# Interface variants of a minibinder against Bdellovibrio 8-oxo-dGTP diphosphatase

The starting design is a 64-residue helical minibinder modelled against 8-oxo-dGTP diphosphatase from Bdellovibrio. All structures and changes in binding described here are computed, and none has been checked by measurement.

Target sequence: MTKQPVLVVAAVIQRQEDPEGRILVVRRGPDQSGAGFWEFPGGKVEAGEAPEQALAREITEELALNIRVHDLIGEVDFAYPSKTIRLRVYWASVKGGEDLVLTEHDDFRWQRAEEIDVMSLSAADRPFVEKILNGYGKR

Starting design: PETEEEQILRYIEAIEKALEEVGASDSDWDDFYQFVTNAAAMPLEEFKRLAKELLRKLERKRNQ

A model of the two together, with the target as the first chain:
């Protein structure tokens, strides 16, 4: 009953105009825990908010991008005795994307999935690289 | 003696309580949730260092 998960969403964003299908990764800034690790951008879903709505809001706040949210890639739970955190990761797209603005992160990279250094990612995001690669069949 | 898991949980609960006490921003809560999701993937000493850093950040906000 009190075990309802805290829902967190993240986006694997591609530019609609990019034939290479490069995805956006962002680097956690010096004021964030895990500074220097890369991640898929996102945040907590707030009360009364649909997950896709929360994702669009977070990306606008963090990056000044207006994304279209697509299919769910997957989800994973991180359970502790008093709390479960559920991470849901979605495909997303943006038109343009060259005009993004970093508000909390200190770097960004548009990168082919097979070029991602998995160990540079926050640990929670690492399993989704394999899912991304398998979903596109690129190699 | 206290297990590594018990130590981790104590820090997580302390940080959560500190976030509640300062009325932390959505950004601070997002940072905390990210920290929790990574906890199992790091050595205990690294976890403790980062947990203490987060607690110090929250203490500074409380004193504003």
């Amino acid at each position: 009953m009190t075990k309802q998960p805290v829902l967190v969403v993240a986006a694997v964003i591609q530019r609609q105009e990019d034939p290479e299908g490069r995805i956006l990764v962002v680097r956690r800034g010096p004021d964030q825990s895990g500074a220097g690790f890369w991640e898929f951008p996102g945040g907590k879903v707030e009360a009364g908010e649909a997950p896709e709505q929360a994702l669009a809001r977070e990306i606008t706040e963090e990056l000044a991008l207006n994304i279209r949210v697509h299919d769910l890639i997957g989800e994973v739970d991180f359970a502790y005795p008093s709390k479960t955190i559920r991470l849901r990761v979605y495909w997303a797209s943006v038109k343009g994307g060259e005009d993004l603005v970093l508000t909390e992160h200190d770097d960004f990279r548009w990168q082919r999935a097979e070029e991602i250094d998995v160990m540079s990612l926050s640990a929670a995001d690492r399993p989704f690289v394999e899912k991304i690669l398998n979903g596109y069949g690129k190699r | 003696p206290e297990t590594e898991e018990e130590q981790i949980l104590r820090y997580i609960e302390a940080i959560e309580k500190a976030l509640e006490e300062v009325g932390a921003s959505d950004s601070d809560w997002d940072d905390f949730y990210q920290f929790v999701t990574n906890a199992a993937a790091m050595p205990l000493e690294e976890f403790k260092r980062l947990a203490k850093e987060l607690l110090r950040k929250l203490e500074r906000k409380r004193n504003q």

Binder helix 1 lies along the target segment from Tyr80 to Lys83, placing Leu9, Ile12 and Glu16 against it. Helix 2 rests Tyr33, Val36 and Thr37 on the target strands around Ile85. Its Asp31 forms a salt bridge with target Arg28, and its Asn38 hydrogen-bonds to the target backbone at Ala123 and Ala124. Each variant is compared with the incumbent, the best design up to that point.

## Helix 2 and the adjoining loop

Q34F replaces a helix 2 glutamine that hydrogen-bonds to target Glu39. Due to this mutation, the predicted interaction is greatly reinforced, and the variant becomes the incumbent. Phe34 lies against target Arg28, Ser33 and Gly34, and the binder shifts, bringing its Phe32 onto target Tyr80. The ring probably covers this surface better than an amide does, although the shift may also contribute.

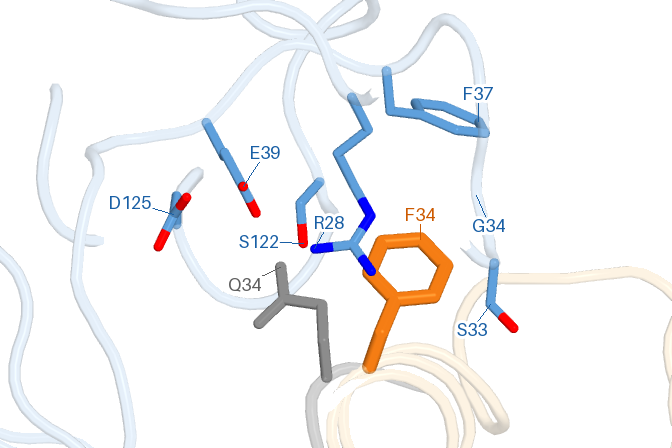
Q34F, with the old side chain in gray, the new one in orange and target residues, including Arg28, Ser33, Gly34 and Glu39, in blue. Dashes in these pictures mark polar contacts in a single prediction; the discussion ignores those that don't recur across predictions.

A41L enlarges a binder loop residue that only grazes target Ala123 and Arg126. Predicted binding strength for this variant is lower than for the incumbent, so alanine stays. Leucine reaches target Ala123, but binder Glu13 and Glu16 lose contact with target Pro81 and Tyr80, respectively. Extra bulk here may disturb the seating of helix 1.

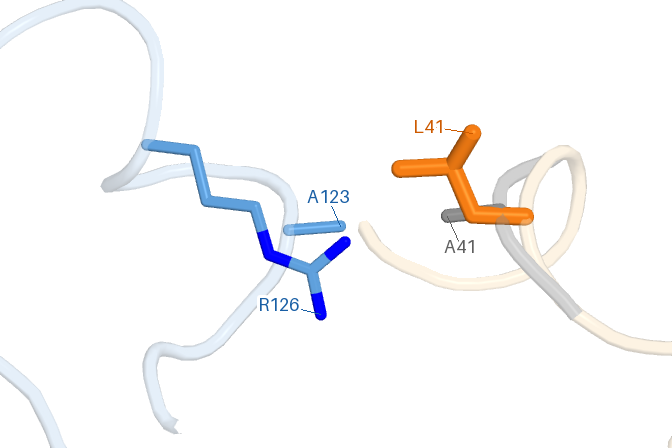
A41L beside target Ala123 and Arg126.

F34E puts an acid in place of the binder ring that covers target Arg28, Ser33 and Gly34. Its effect is to lower computed affinity sharply, and Phe34 is retained. The glutamate still touches target Arg28 but sits near the negative charge of target Glu39. Repulsion and the loss of aromatic packing are both likely causes.

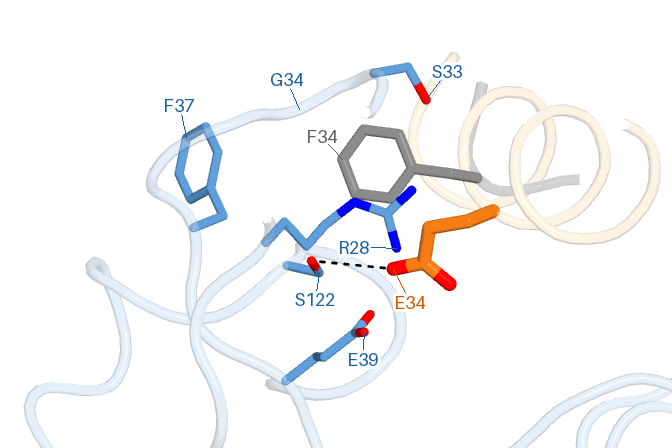
F34E among target Arg28, Ser33, Gly34 and Glu39.

N38Y alters the helix 2 asparagine, which in the incumbent hydrogen-bonds to target Ser122 and the backbone of Ala123. According to the structural model, the mutation greatly decreases binding, and it is dropped. The variant cannot be placed reliably on the target, so its contacts are unknown. A plausible reading is that tyrosine is too large to reproduce the amide's close hydrogen bonds.

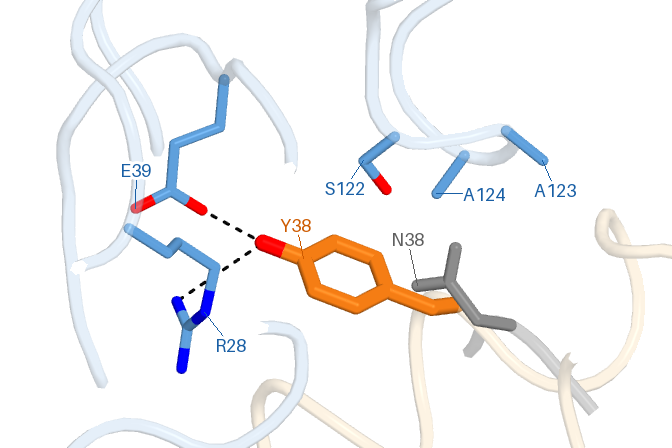
N38Y with target Ser122, Ala123 and Ala124.

Y33I exchanges a helix 2 tyrosine that leans on target Val6, Lys44 and Ile85. With this mutation the modelled interaction is reinforced, and Y33I joins Q34F in the incumbent. Isoleucine keeps target Lys44 and Ile85 as partners and meets Val8 instead of Val6. A compact, branched hydrocarbon seems to fit this strand surface better than a long aromatic side chain.

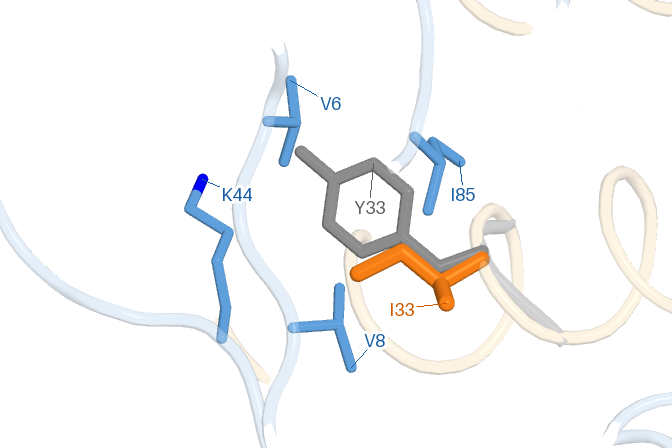
Y33I against target Val6, Val8, Lys44 and Ile85.

I33E/K57Y changes that isoleucine, in contact with target Val8, Lys44 and Ile85, together with a helix 3 lysine that now has no stable partner. Computed binding is far weaker than for the incumbent, and neither mutation is kept. Glu33 retains only target Ile85, while Tyr57 makes no lasting contact. A charge on a largely nonpolar patch is the likelier cause, but the pair does not separate the two effects.

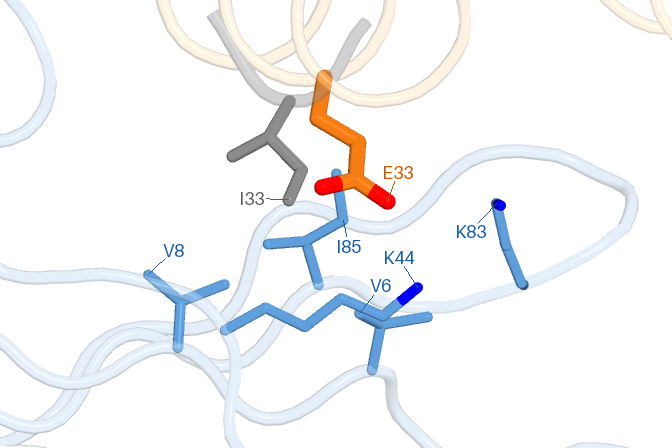
I33E with target Val8, Lys44 and Ile85.

T37K lengthens and charges a helix 2 residue that touches target Phe78. The result is a drop in predicted affinity, so threonine remains. Lysine contacts target Phe78 and Ala124, while binder Asn38 trades its packing on target Ala123 for a backbone hydrogen bond to Ala124. These nonpolar neighbours probably offer little compensation for partly burying a charge.

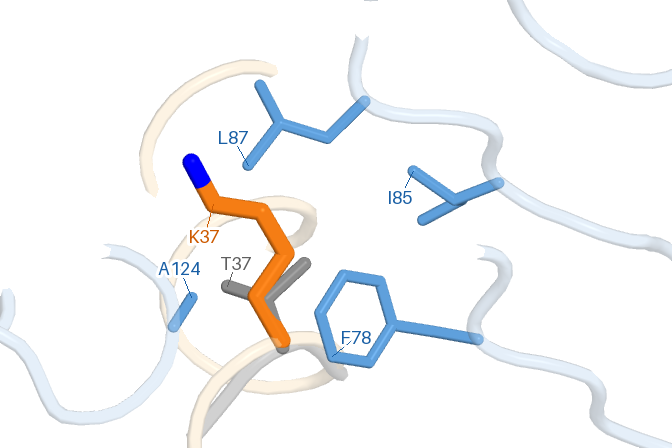
T37K near target Phe78, Ile85, Leu87 and Ala124.

## Both helices and the target loop around Ser82

L9D/F35L alters binder Leu9, which rests on target Tyr80 and Pro81, and binder Phe35, which just brushes target Ser33. In the structural model, the pair greatly increases binding, and both mutations enter the incumbent. Asp9 touches target Pro81 and hydrogen-bonds to both the backbone and side chain of Ser82, whereas Leu35 has no persistent target contact. Binder Glu5 and Ile8 gain target Tyr80 as binder Glu16 loses it. The carboxylate plausibly anchors helix 1 to the loop, though credit cannot be assigned to either mutation alone.

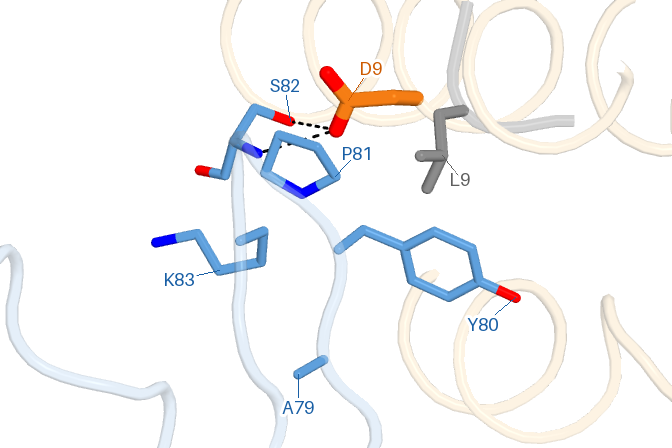
L9D beside target Tyr80, Pro81, Ser82 and Lys83.

I33W introduces a two-ring side chain where binder Ile33 meets target Val8, Lys44 and Ile85. Owing to this change, the predicted interaction is severely undermined, and isoleucine is kept. Like the original tyrosine, tryptophan touches target Val6 rather than Val8, and helix 1 loses packing on target Tyr80 and Lys83. Both aromatic residues may be too bulky for the site, suggesting that shape matters here as well as hydrophobicity.

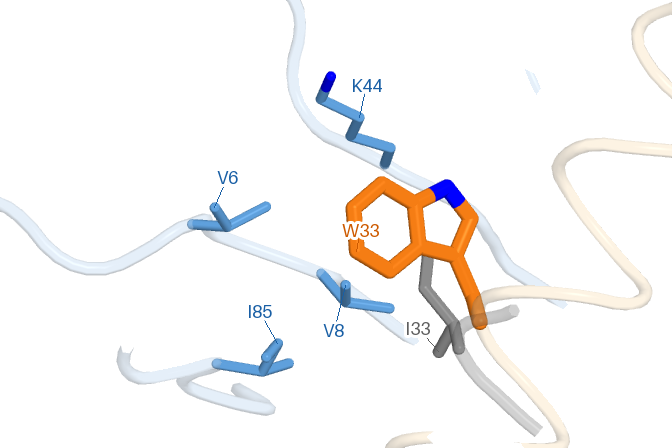
I33W against target Val6, Val8, Lys44 and Ile85.

E5D shortens a helix 1 acid that lies against target Tyr80. Modelled binding strength seems level with that of the incumbent, which keeps Glu5. Aspartate touches the same ring, so this contact appears to tolerate either chain length.

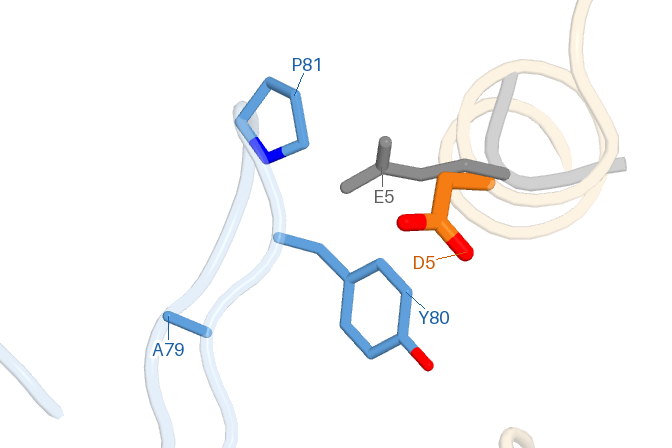
E5D near target Ala79, Tyr80 and Pro81.

D9L/F34Q restores two starting residues, replacing the aspartate bonded to target Ser82 and the ring that now contacts target Arg28, Ser33, Gly34 and Phe37. Together the mutations lower expected affinity by a wide margin, and the incumbent stands. Leu9 returns to target Tyr80 and Pro81 without the Ser82 hydrogen bonds. Gln34 touches target Arg28 and Ser33 and bonds to Ser122, but misses Gly34 and Phe37. Both losses probably matter, in unknown proportion.

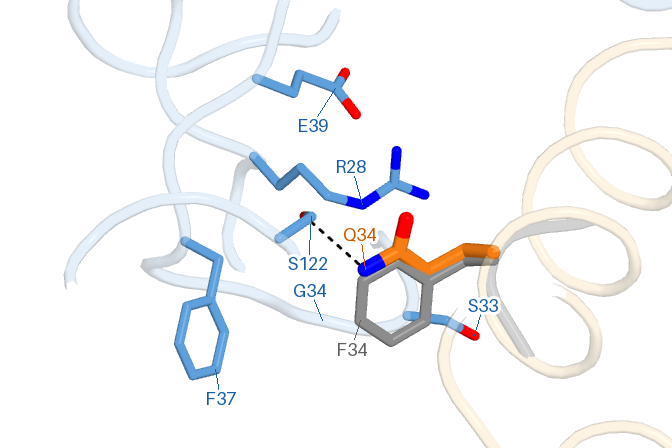
F34Q among target Arg28, Ser33, Gly34, Phe37 and Ser122.

S27K places a positive charge on helix 2, where serine makes only marginal contact with target Glu104. The model indicates that binding is essentially unaffected, and the mutation is not adopted. Lysine lies against target Glu104 without forming a salt bridge. Bringing opposite charges together may gain little when both can interact with water instead.

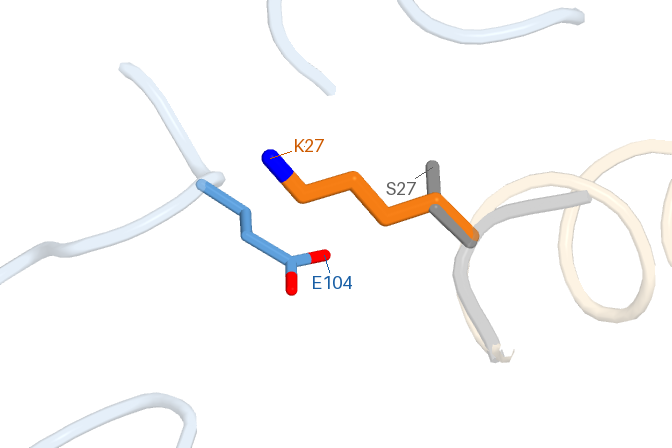
S27K beside target Glu104.

## The target segment from Tyr80 to Ile85

D9R reverses the charge of the binder residue that touches target Pro81 and hydrogen-bonds to Ser82. As a result, the computed interaction is weakened, and Asp9 stays. Arginine contacts only target Pro81, and binder Glu5 and Ile8 leave target Tyr80. Neither arginine nor leucine reproduces the bonds to target Ser82, which suggests that this loop prefers a short hydrogen-bond acceptor.

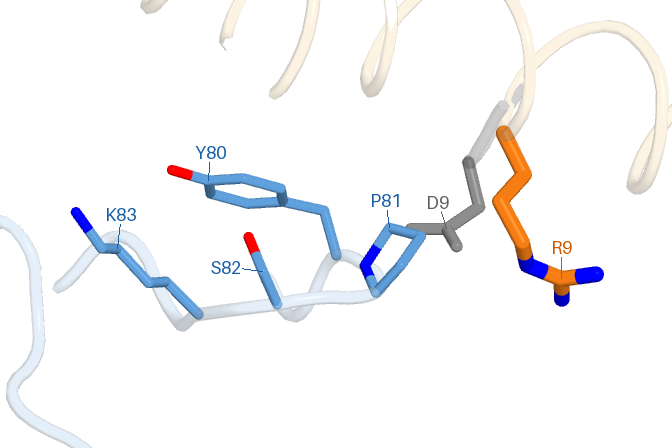
D9R with target Tyr80, Pro81, Ser82 and Lys83.

V36K replaces a helix 2 valine nestled against target Tyr80 and Ile85. Binding for this variant is predicted to be weaker than for the incumbent, so valine is retained. Lysine keeps target Ile85 and hydrogen-bonds to the backbone of Pro81 and Lys83, but binder Asp9 loses its bonds to target Ser82. The new bonds apparently fail to repay that disruption and the lost packing on target Tyr80.

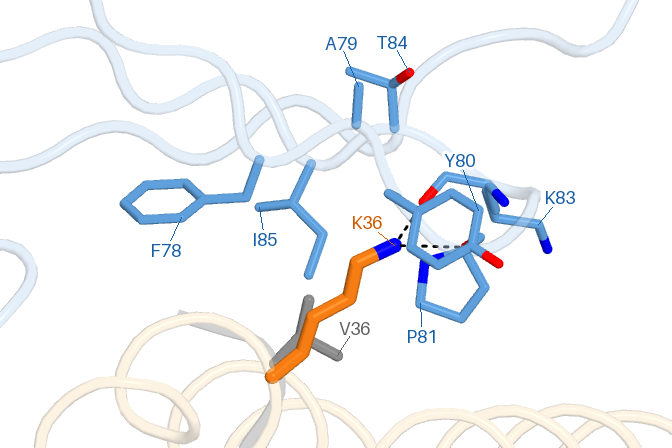
V36K among target Tyr80, Pro81, Lys83 and Ile85.

E16Q neutralizes the helix 1 glutamate that forms a salt bridge with target Lys83. This change keeps predicted affinity about the same, and the incumbent retains Glu16. Glutamine still lies along target Lys83 and hydrogen-bonds to it, which may make up for the missing ion pair.

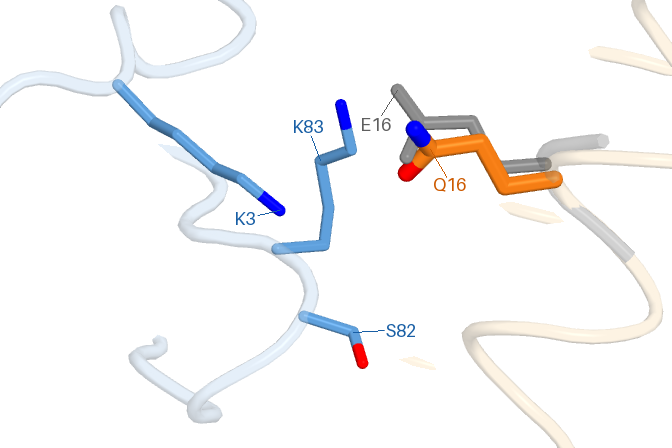
E16Q near target Lys3, Ser82 and Lys83.

E13Y substitutes an aromatic ring for a helix 1 glutamate touching target Ser82. According to the model, binding is left largely unaffected, and Glu13 stays. Tyrosine meets the same serine and finds no further partner, so its added surface probably goes unused.

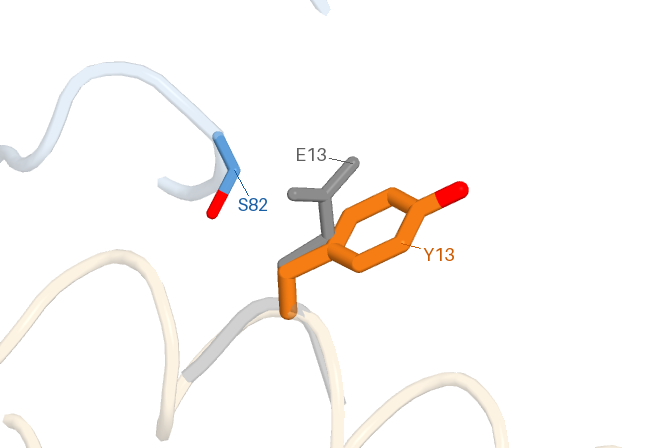
E13Y beside target Ser82.

## The interface as a whole

The best design of the series is L9D/Y33I/Q34F/F35L. It is predicted to bind far more strongly than the starting design, and its interface is modelled with confidence.

Final design: PETEEEQIDRYIEAIEKALEEVGASDSDWDDFIFLVTNAAAMPLEEFKRLAKELLRKLERKRNQ

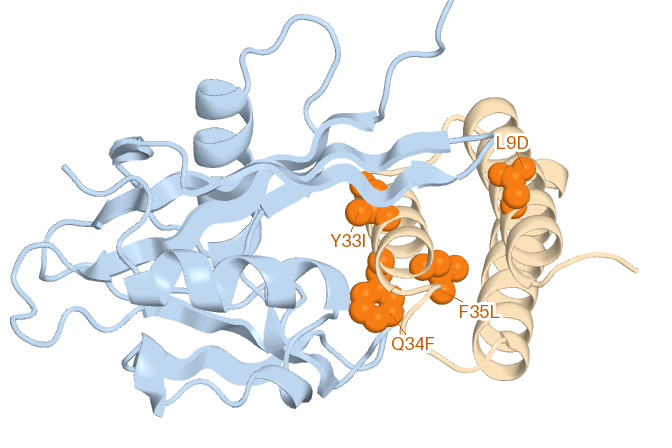
The final complex, with the target in pale blue, the binder in pale orange and the side chains that differ from the start as orange spheres.

On binder helix 2, the predictions favor nonpolar side chains matched in size to their sites. These are an aromatic ring at position 34 against target Arg28, Ser33, Gly34 and Phe37, a compact aliphatic residue at 33 against target Val8 and Ile85, and small uncharged residues at 36 and 37. They also favor short hydrogen-bonding side chains facing the target's loops: aspartate at binder position 9 for target Ser82, and asparagine at 38 for target Ser122 and Ala123.

Binder positions 5, 13, 16 and 27 tolerate the one substitution tried at each. The predictions disfavor aromatic bulk at binder positions 33 and 38, leucine at 41, arginine at 9, lysine at 36 or 37, and an acid at 34 and probably at 33.